# Minibinder designs against molybdopterin synthase catalytic subunit

Target, the molybdopterin synthase catalytic subunit from Pseudomonadota: MSATVRVRVQEGDFDVASLQRSLLQGDAAEGAIATFTGYVRNSNNDRPVLALELEHYPGMTERSITSIARDACARWPLLAVGVVHRVGKLKPANQIVWVGVSAKHREAAFAACEFIMDYLKTRAPFWKKETGPDGSHWVDARQSDNERAGRW

Starting binder: SEEEELRESFDEIEDIFFEYLRETSDDPALAEELRAAFRRMREIVLESEDPLRGLRSDLEKLADAFAENGGVDKEELERRVEKKVRRLERRLSQ

Predicted starting complex, target first:
Amino acid sequence: MSATVRVRVQEGDFDVASLQRSLLQGDAAEGAIATFTGYVRNSNNDRPVLALELEHYPGMTERSITSIARDACARWPLLAVGVVHRVGKLKPANQIVWVGVSAKHREAAFAACEFIMDYLKTRAPFWKKETGPDGSHWVDARQSDNERAGRW
Amino acid sequence: SEEEELRESFDEIEDIFFEYLRETSDDPALAEELRAAFRRMREIVLESEDPLRGLRSDLEKLADAFAENGGVDKEELERRVEKKVRRLERRLSQ
Repeated sequence: MSATVRVRVQEGDFDVASLQRSLLQGDAAEGAIATFTGYVRNSNNDRPVLALELEHYPGMTERSITSIARDACARWPLLAVGVVHRVGKLKPANQIVWVGVSAKHREAAFAACEFIMDYLKTRAPFWKKETGPDGSHWVDARQSDNERAGRW
Repeated sequence: SEEEELRESFDEIEDIFFEYLRETSDDPALAEELRAAFRRMREIVLESEDPLRGLRSDLEKLADAFAENGGVDKEELERRVEKKVRRLERRLSQ
């Protein structure tokens, strides 16, 4: 039986409590849920961040995120996977991304959640523009993100 | 000019993607998504002070997304795209 996969890319905020409940399918098969919520920080590489703008390729972004989620389902015996990623203009303390995974056991839930996040940071086609006190610039992928994704 | 080299290179790369699309898919939504993606990518790159920064990675991500949904030989597409990117990098570094 294949896992349920739900992917959304949106400008609007999201409610993590509702998203977590959506990982439960009503038959009490889930023994574990693992989630991750990413937030806009007020600094990056010791530089103040006043705003973050996320661009993406509509259609292609959703296809890419769904593929990552399906790869996780192929690696681990998952029950449900949810991903919500925001785009557009964001400010410090705003939510950016939510990943949730349900499985029978915690090991698969933790591993899949981390796998999905590692690949979202490196494979999903997002462009990030940070605005600080001295202007705006597009942000490159971090070396550490590429190294974490490469371990899989 | 640098802008002229970039525009020509993007045209060539986009042509590669659409060559594969015409051979592998009837999906008009995928065609529209690709056109919009290349239009947006040109805009971002041409406004950048360092247009080659991250270009290779961005094109790889686009090729990945396209290949997953278009039934395309991903490795061949990526090799052809990589060849064009390497040529652009050499011309702009001269």

All structures and binding effects described here were predicted by computation, and none was measured.

## The target's Y57, W127 and flanking charges

On a quick pass, M41W+N69D seemed to hurt predicted binding relative to the starting binder, which served as the template. Binder M41 had rested against target Y57 and W127, and binder N69 had hydrogen-bonded to target R63. The mutant could not be placed reliably, leaving the cause unresolved.

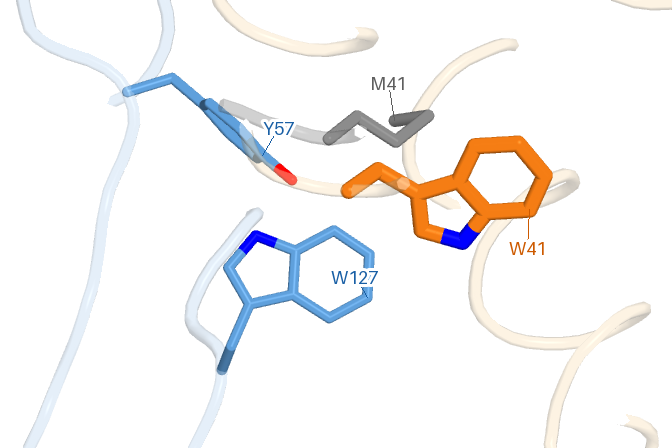
M41W beside target Y57 and W127, with the old side chain gray, the new one orange and target residues blue. Dashes in these pictures mark polar contacts in a single prediction; the text counts only contacts that most of the models share.

With R40K in place, the design was predicted to roughly match the template. Lysine kept the arginine's salt bridge to target E55 and its contact with target Y57, suggesting that either long, positive side chain could serve. The template was retained.

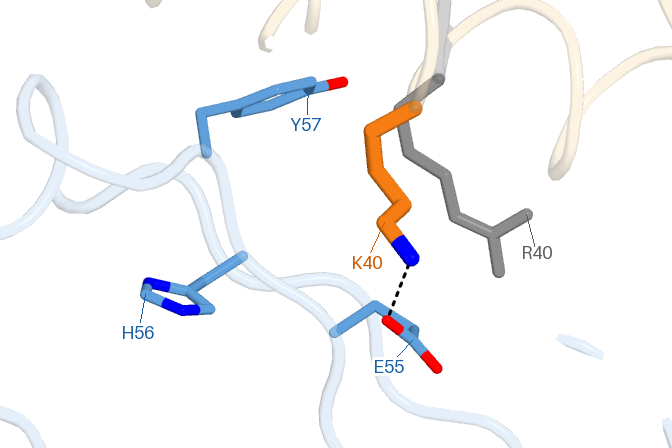
R40K with target E55, H56 and Y57.

When V45P+R53G was introduced, modelled binding weakened, and no dependable pose emerged. Binder V45 had made no lasting target contact, while R53 had formed a salt bridge with target D140. Glycine cannot make that bridge, and both proline and glycine tend to destabilize helices, so either mutation could have been responsible.

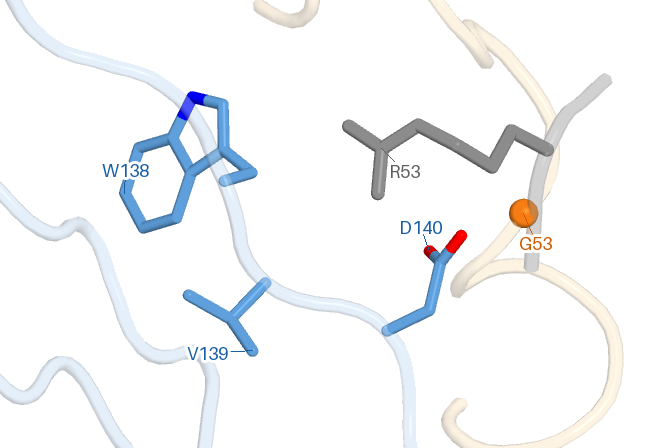
R53G laid onto the earlier design's pose, with target W138, V139 and D140.

Predicted binding rose sharply with A29E+D58M, which became the template. Binder D58 had lain against target W127. Methionine reached both W127 and W138 and added a backbone hydrogen bond with target Y57, although the binder's bridge to D140 was lost. E29 only grazed target R63. Replacing a charge with a flexible, nonpolar chain among aromatic rings was the likelier benefit, but the mutations were not tested separately.

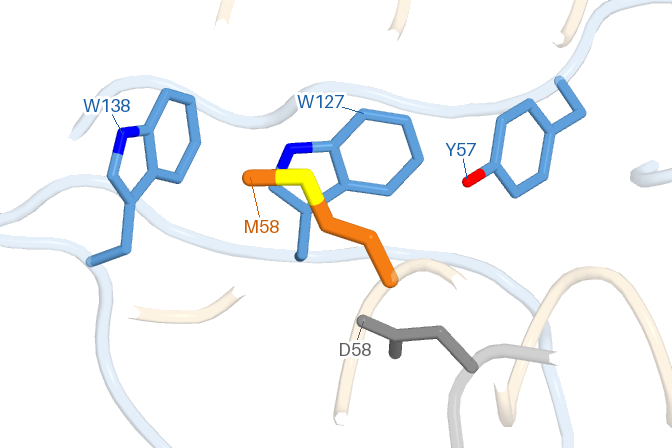
D58M with target Y57, W127 and W138.

G54M+N69L appeared to help predicted binding and was carried forward. Binder position 54 went from faint contact with target D140 to faint contact with W127 and W138, while L69 skimmed target R63 much as asparagine had. Salt bridges from binder E47 to target K129 and binder R53 to target D140 returned. Both new residues favor helices more than the old ones, which may have contributed.

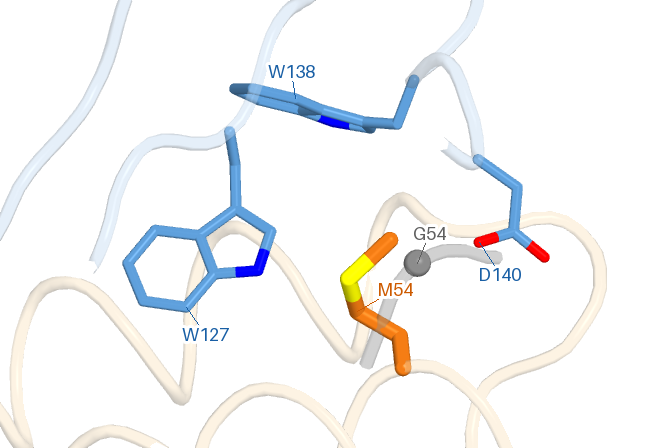
G54M with target W127, W138 and D140.

Adding I44L+E47D gave a design expected to bind about as well as the template, and it was not kept. Leucine preserved the isoleucine's contacts with target E55 and W138. The shorter aspartate lost the glutamate's salt bridge to target K129 and hydrogen bond to W138, so those links seemed dispensable in this pairing.

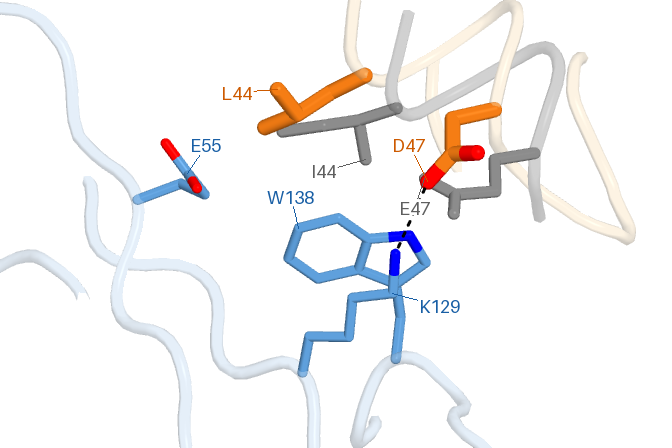
I44L+E47D with target E55, K129 and W138.

## The target's Y57–R63 stretch

When L34I+L62Q entered the template, computed binding weakened. Binder position 34 still met target M60, but position 62, which had touched both Y57 and M60, kept only Y57. A polar amide probably suited this nonpolar patch less well than leucine, although I34 may have shared the cost.

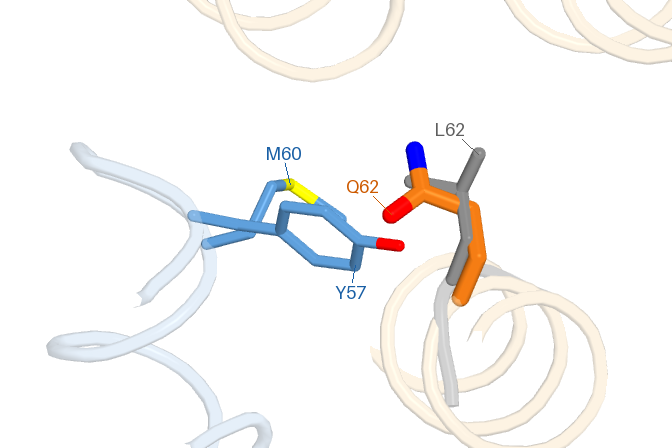
L62Q with target Y57 and M60.

Modelled binding dropped with A37G+L69K. Removing the methyl group of binder A37 left little contact with target Y57, and binder M58 also lost its hold on that tyrosine. K69 gave up the leucine's light touch on target R63. A looser fit at Y57 and an added positive charge near R63 were both plausible causes.

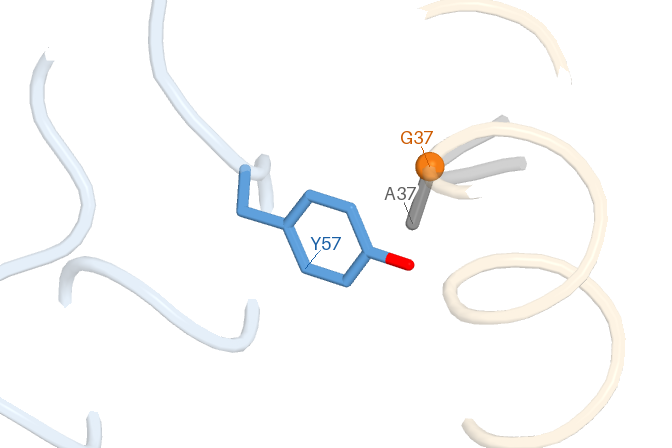
A37G with target Y57.

A first look at E33L+M41K indicated a large loss of predicted binding. Leucine at binder position 33 touched target G59 and M60 but forfeited the glutamate's salt bridge to R63. Where M41 had only brushed target Y57, lysine contacted Y57 and W127, bridged to E55 and hydrogen-bonded to the H56 backbone. These gains may have been outweighed by the lost bridge or the cost of partly burying a charge.

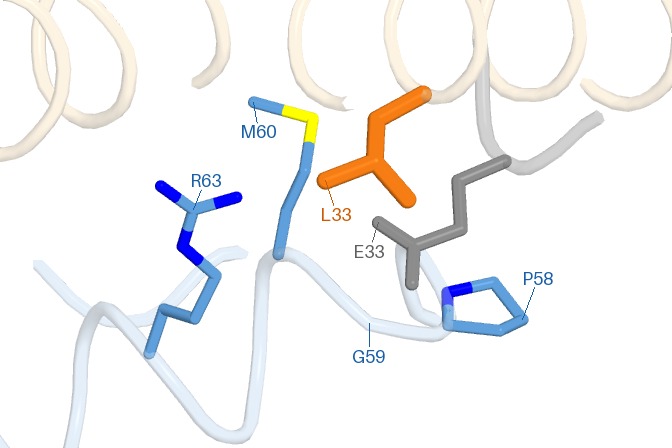
E33L with target P58, G59, M60 and R63.

With M58Y alone, the template was predicted to be by far the better binder. Tyrosine still lay against target Y57 and W127, but the backbone hydrogen bond with Y57 disappeared. The rigid ring probably could not settle into the space that methionine filled.

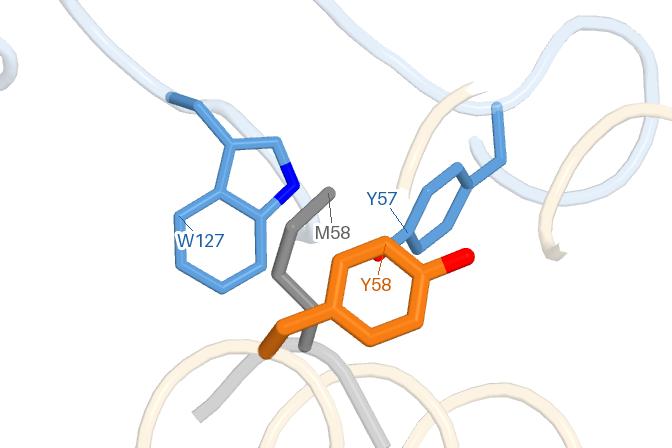
M58Y with target Y57 and W127.

Introducing A37P+M54T greatly weakened modelled binding and shifted the pose. Proline touched target P58 as well as the alanine's partner, Y57, while threonine lost the methionine's slight contact with W127 and W138. The bridge from binder E33 to target R63 and the backbone bond from binder M58 to target Y57 both broke. Proline may have distorted the binder's second helix, though its effect was not isolated.

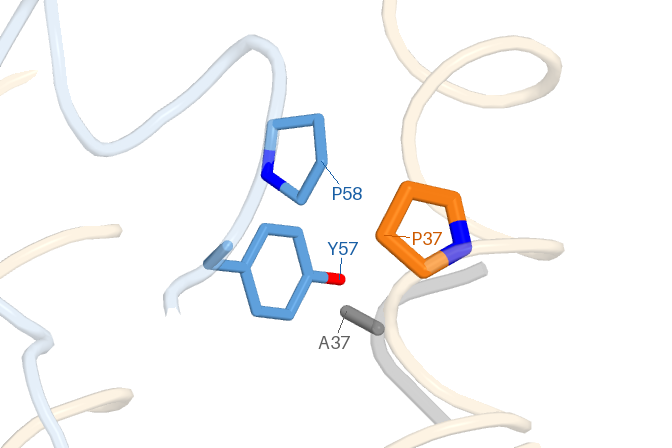
A37P with target Y57 and P58.

## The target's M60, R123, P125 and the interface rim

Predicted binding rose with A65V, and this design became the template. Binder A65 had touched only target M60, whereas valine also reached S64 and P125. A salt bridge from binder D27 to target R63 appeared too. The larger nonpolar side chain apparently filled space that alanine had left open.

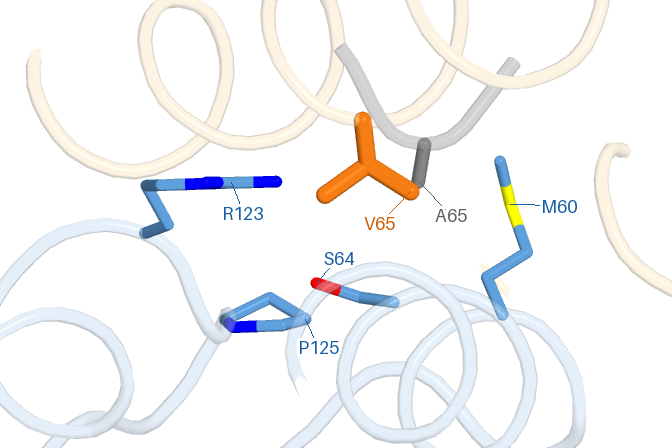
A65V with target M60, S64, R123 and P125.

E33A+M58K appeared to damage predicted binding severely. Alanine touched target G59 and M60 but could not keep the salt bridge to R63. Lysine retained the backbone bond with target Y57 and the contact with W127, yet no longer nestled against Y57. The pair resembled E33L+M41K in removing the same acid and placing a charge among the target's aromatic rings, so the two explanations remained entangled.

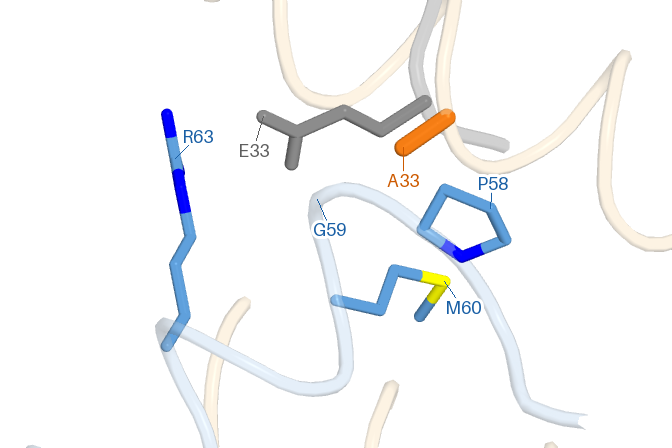
E33A with target P58, G59, M60 and R63.

With E68R, the design was expected to be about even with the template, which stayed in place. A salt bridge to target R123 gave way to contact between two positive side chains. The contacts did not explain this tolerance, though water may have screened the charges.

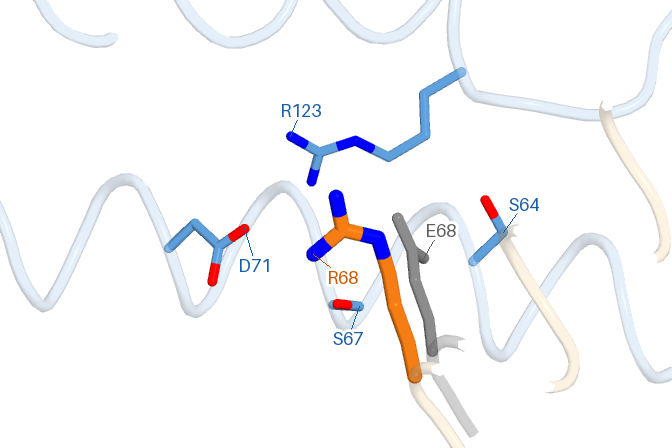
E68R with target S64, S67, D71 and R123.

When E29W+E68W was introduced, computed binding weakened. Binder W29 only grazed target R63, as glutamate had, and W68 traded the R123 bridge for contact with target R63 and S67. Since E68R had lost that bridge without clear cost, poor accommodation of one or both bulky rings seemed the better explanation.

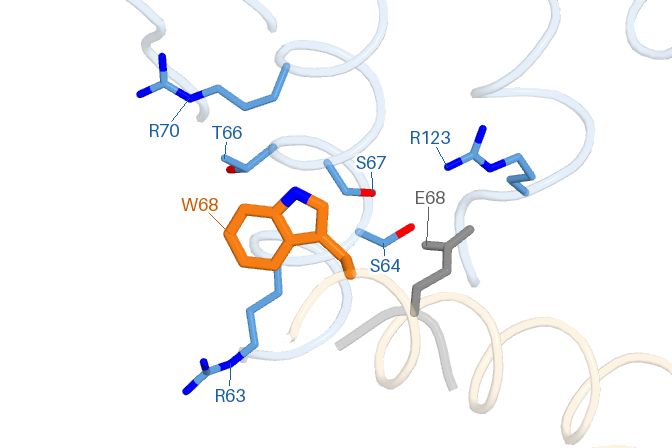
E68W with target R63, S64, T66, S67, R70 and R123.

Modelled binding fell steeply with R53K+F66D. Lysine made only faint contact with target D140, the arginine's salt-bridge partner, and aspartate lost the phenylalanine's contact with target M60. Binder M58 also lost its backbone bond with target Y57. A29E+D58M had done well without the D140 bridge, which pointed toward F66D, a charge replacing a large nonpolar group, as the likelier cause.

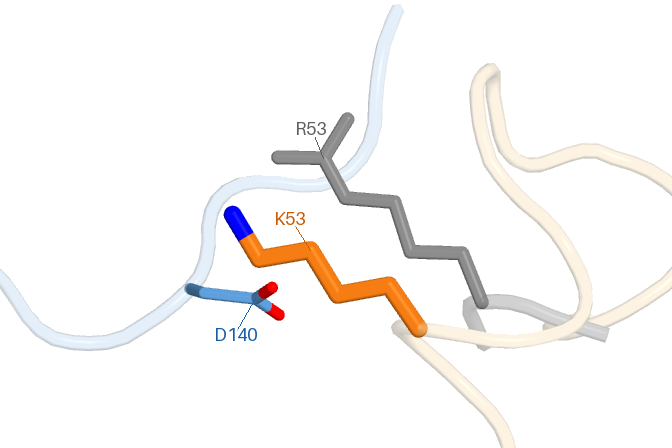
R53K with target D140.

M41L+L62I seemed neutral for predicted binding and was not adopted. Binder L41 stayed at the fringe of target Y57, like methionine. I62 kept Y57 but lost target M60, which binder E33 and L34 now touched. Q62 had lost the same contact in a design that fared worse, hinting that nonpolar character mattered more here than reaching M60.

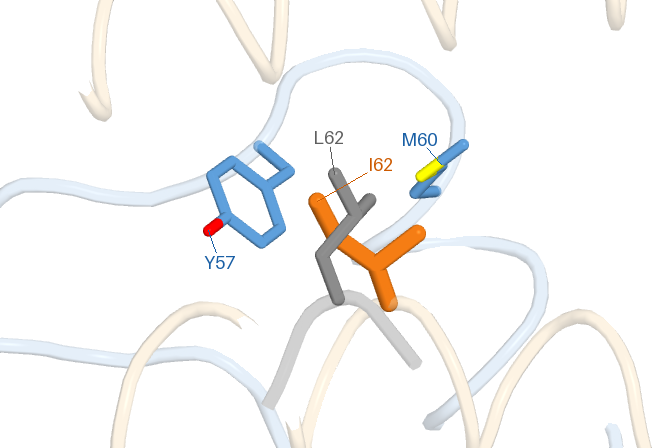
L62I with target Y57 and M60.

With E43R+V65L, the design was predicted to outperform the template and replaced it. Binder E43 had made no lasting target contact, but arginine formed salt bridges with target E53 and E55, despite lying near the positive K129. Leucine at binder position 65 kept target P125 and exchanged M60 and S64 for Y57. Either the charge pairing or the new nonpolar fit could have supplied the gain.

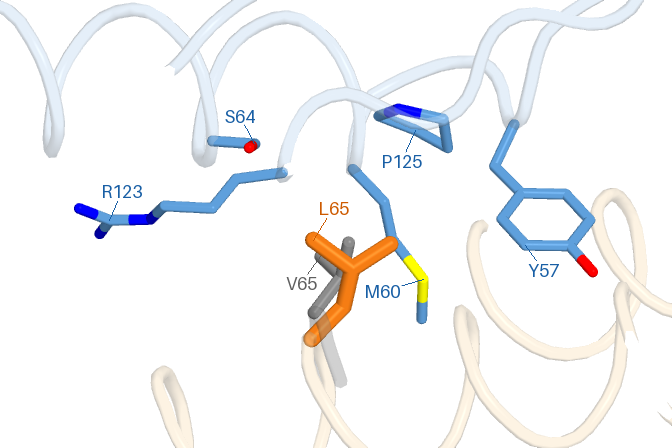
V65L with target Y57, M60, S64, R123 and P125.

## The whole interface

The best design overall carried A29E+E43R+G54M+D58M+V65L+N69L, with V65L superseding A65V. It had a confidently modelled interface and was predicted to bind far better than the starting binder.

Final binder: SEEEELRESFDEIEDIFFEYLRETSDDPELAEELRAAFRRMRRIVLESEDPLRMLRSMLEKLADLFAELGGVDKEELERRVEKKVRRLERRLSQ

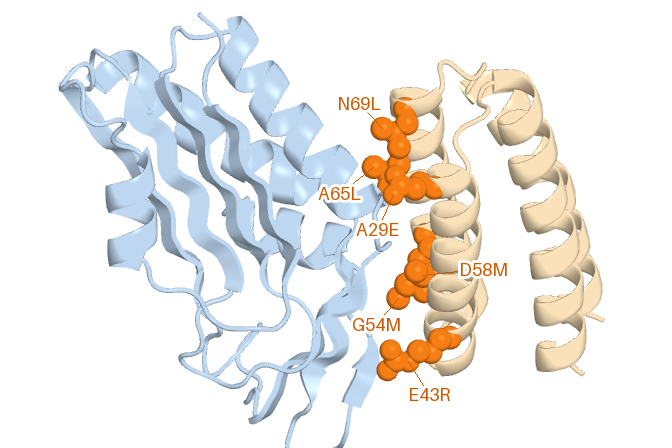
The final complex, with the target pale blue, the binder pale orange and side chains that differ from the start as orange spheres.

The predictions favored a nonpolar center, supplied by the binder's second and third helices, over target Y57, M60, P125, W127 and W138. Binder position 58 did best with methionine against Y57 and W127, with its backbone bond to Y57 intact. Position 65 preferred valine to alanine, and leucine served in the best design. Leucine or isoleucine suited 44 and 62, and methionine or leucine suited 41. The best design also held L34 against target M60, the small A37 against Y57 and M54 against W138, and it retained F66.

Around that center, the predictions favored complementary charges: binder D27 and E33 facing target R63, arginine or lysine at 40 facing E55, and R43 facing E53 and E55. The bridges from binder E47, R53 and E68 to target K129, D140 and R123, respectively, appeared more expendable.

The clearest thing to avoid was tyrosine at binder position 58. On the less certain evidence of paired mutations, the predictions also disfavored removing the acid at 33, putting charged or polar side chains at 41, 58, 62 or 66, adding tryptophans at 29, 41 or 68, and introducing proline or glycine into the binding helices.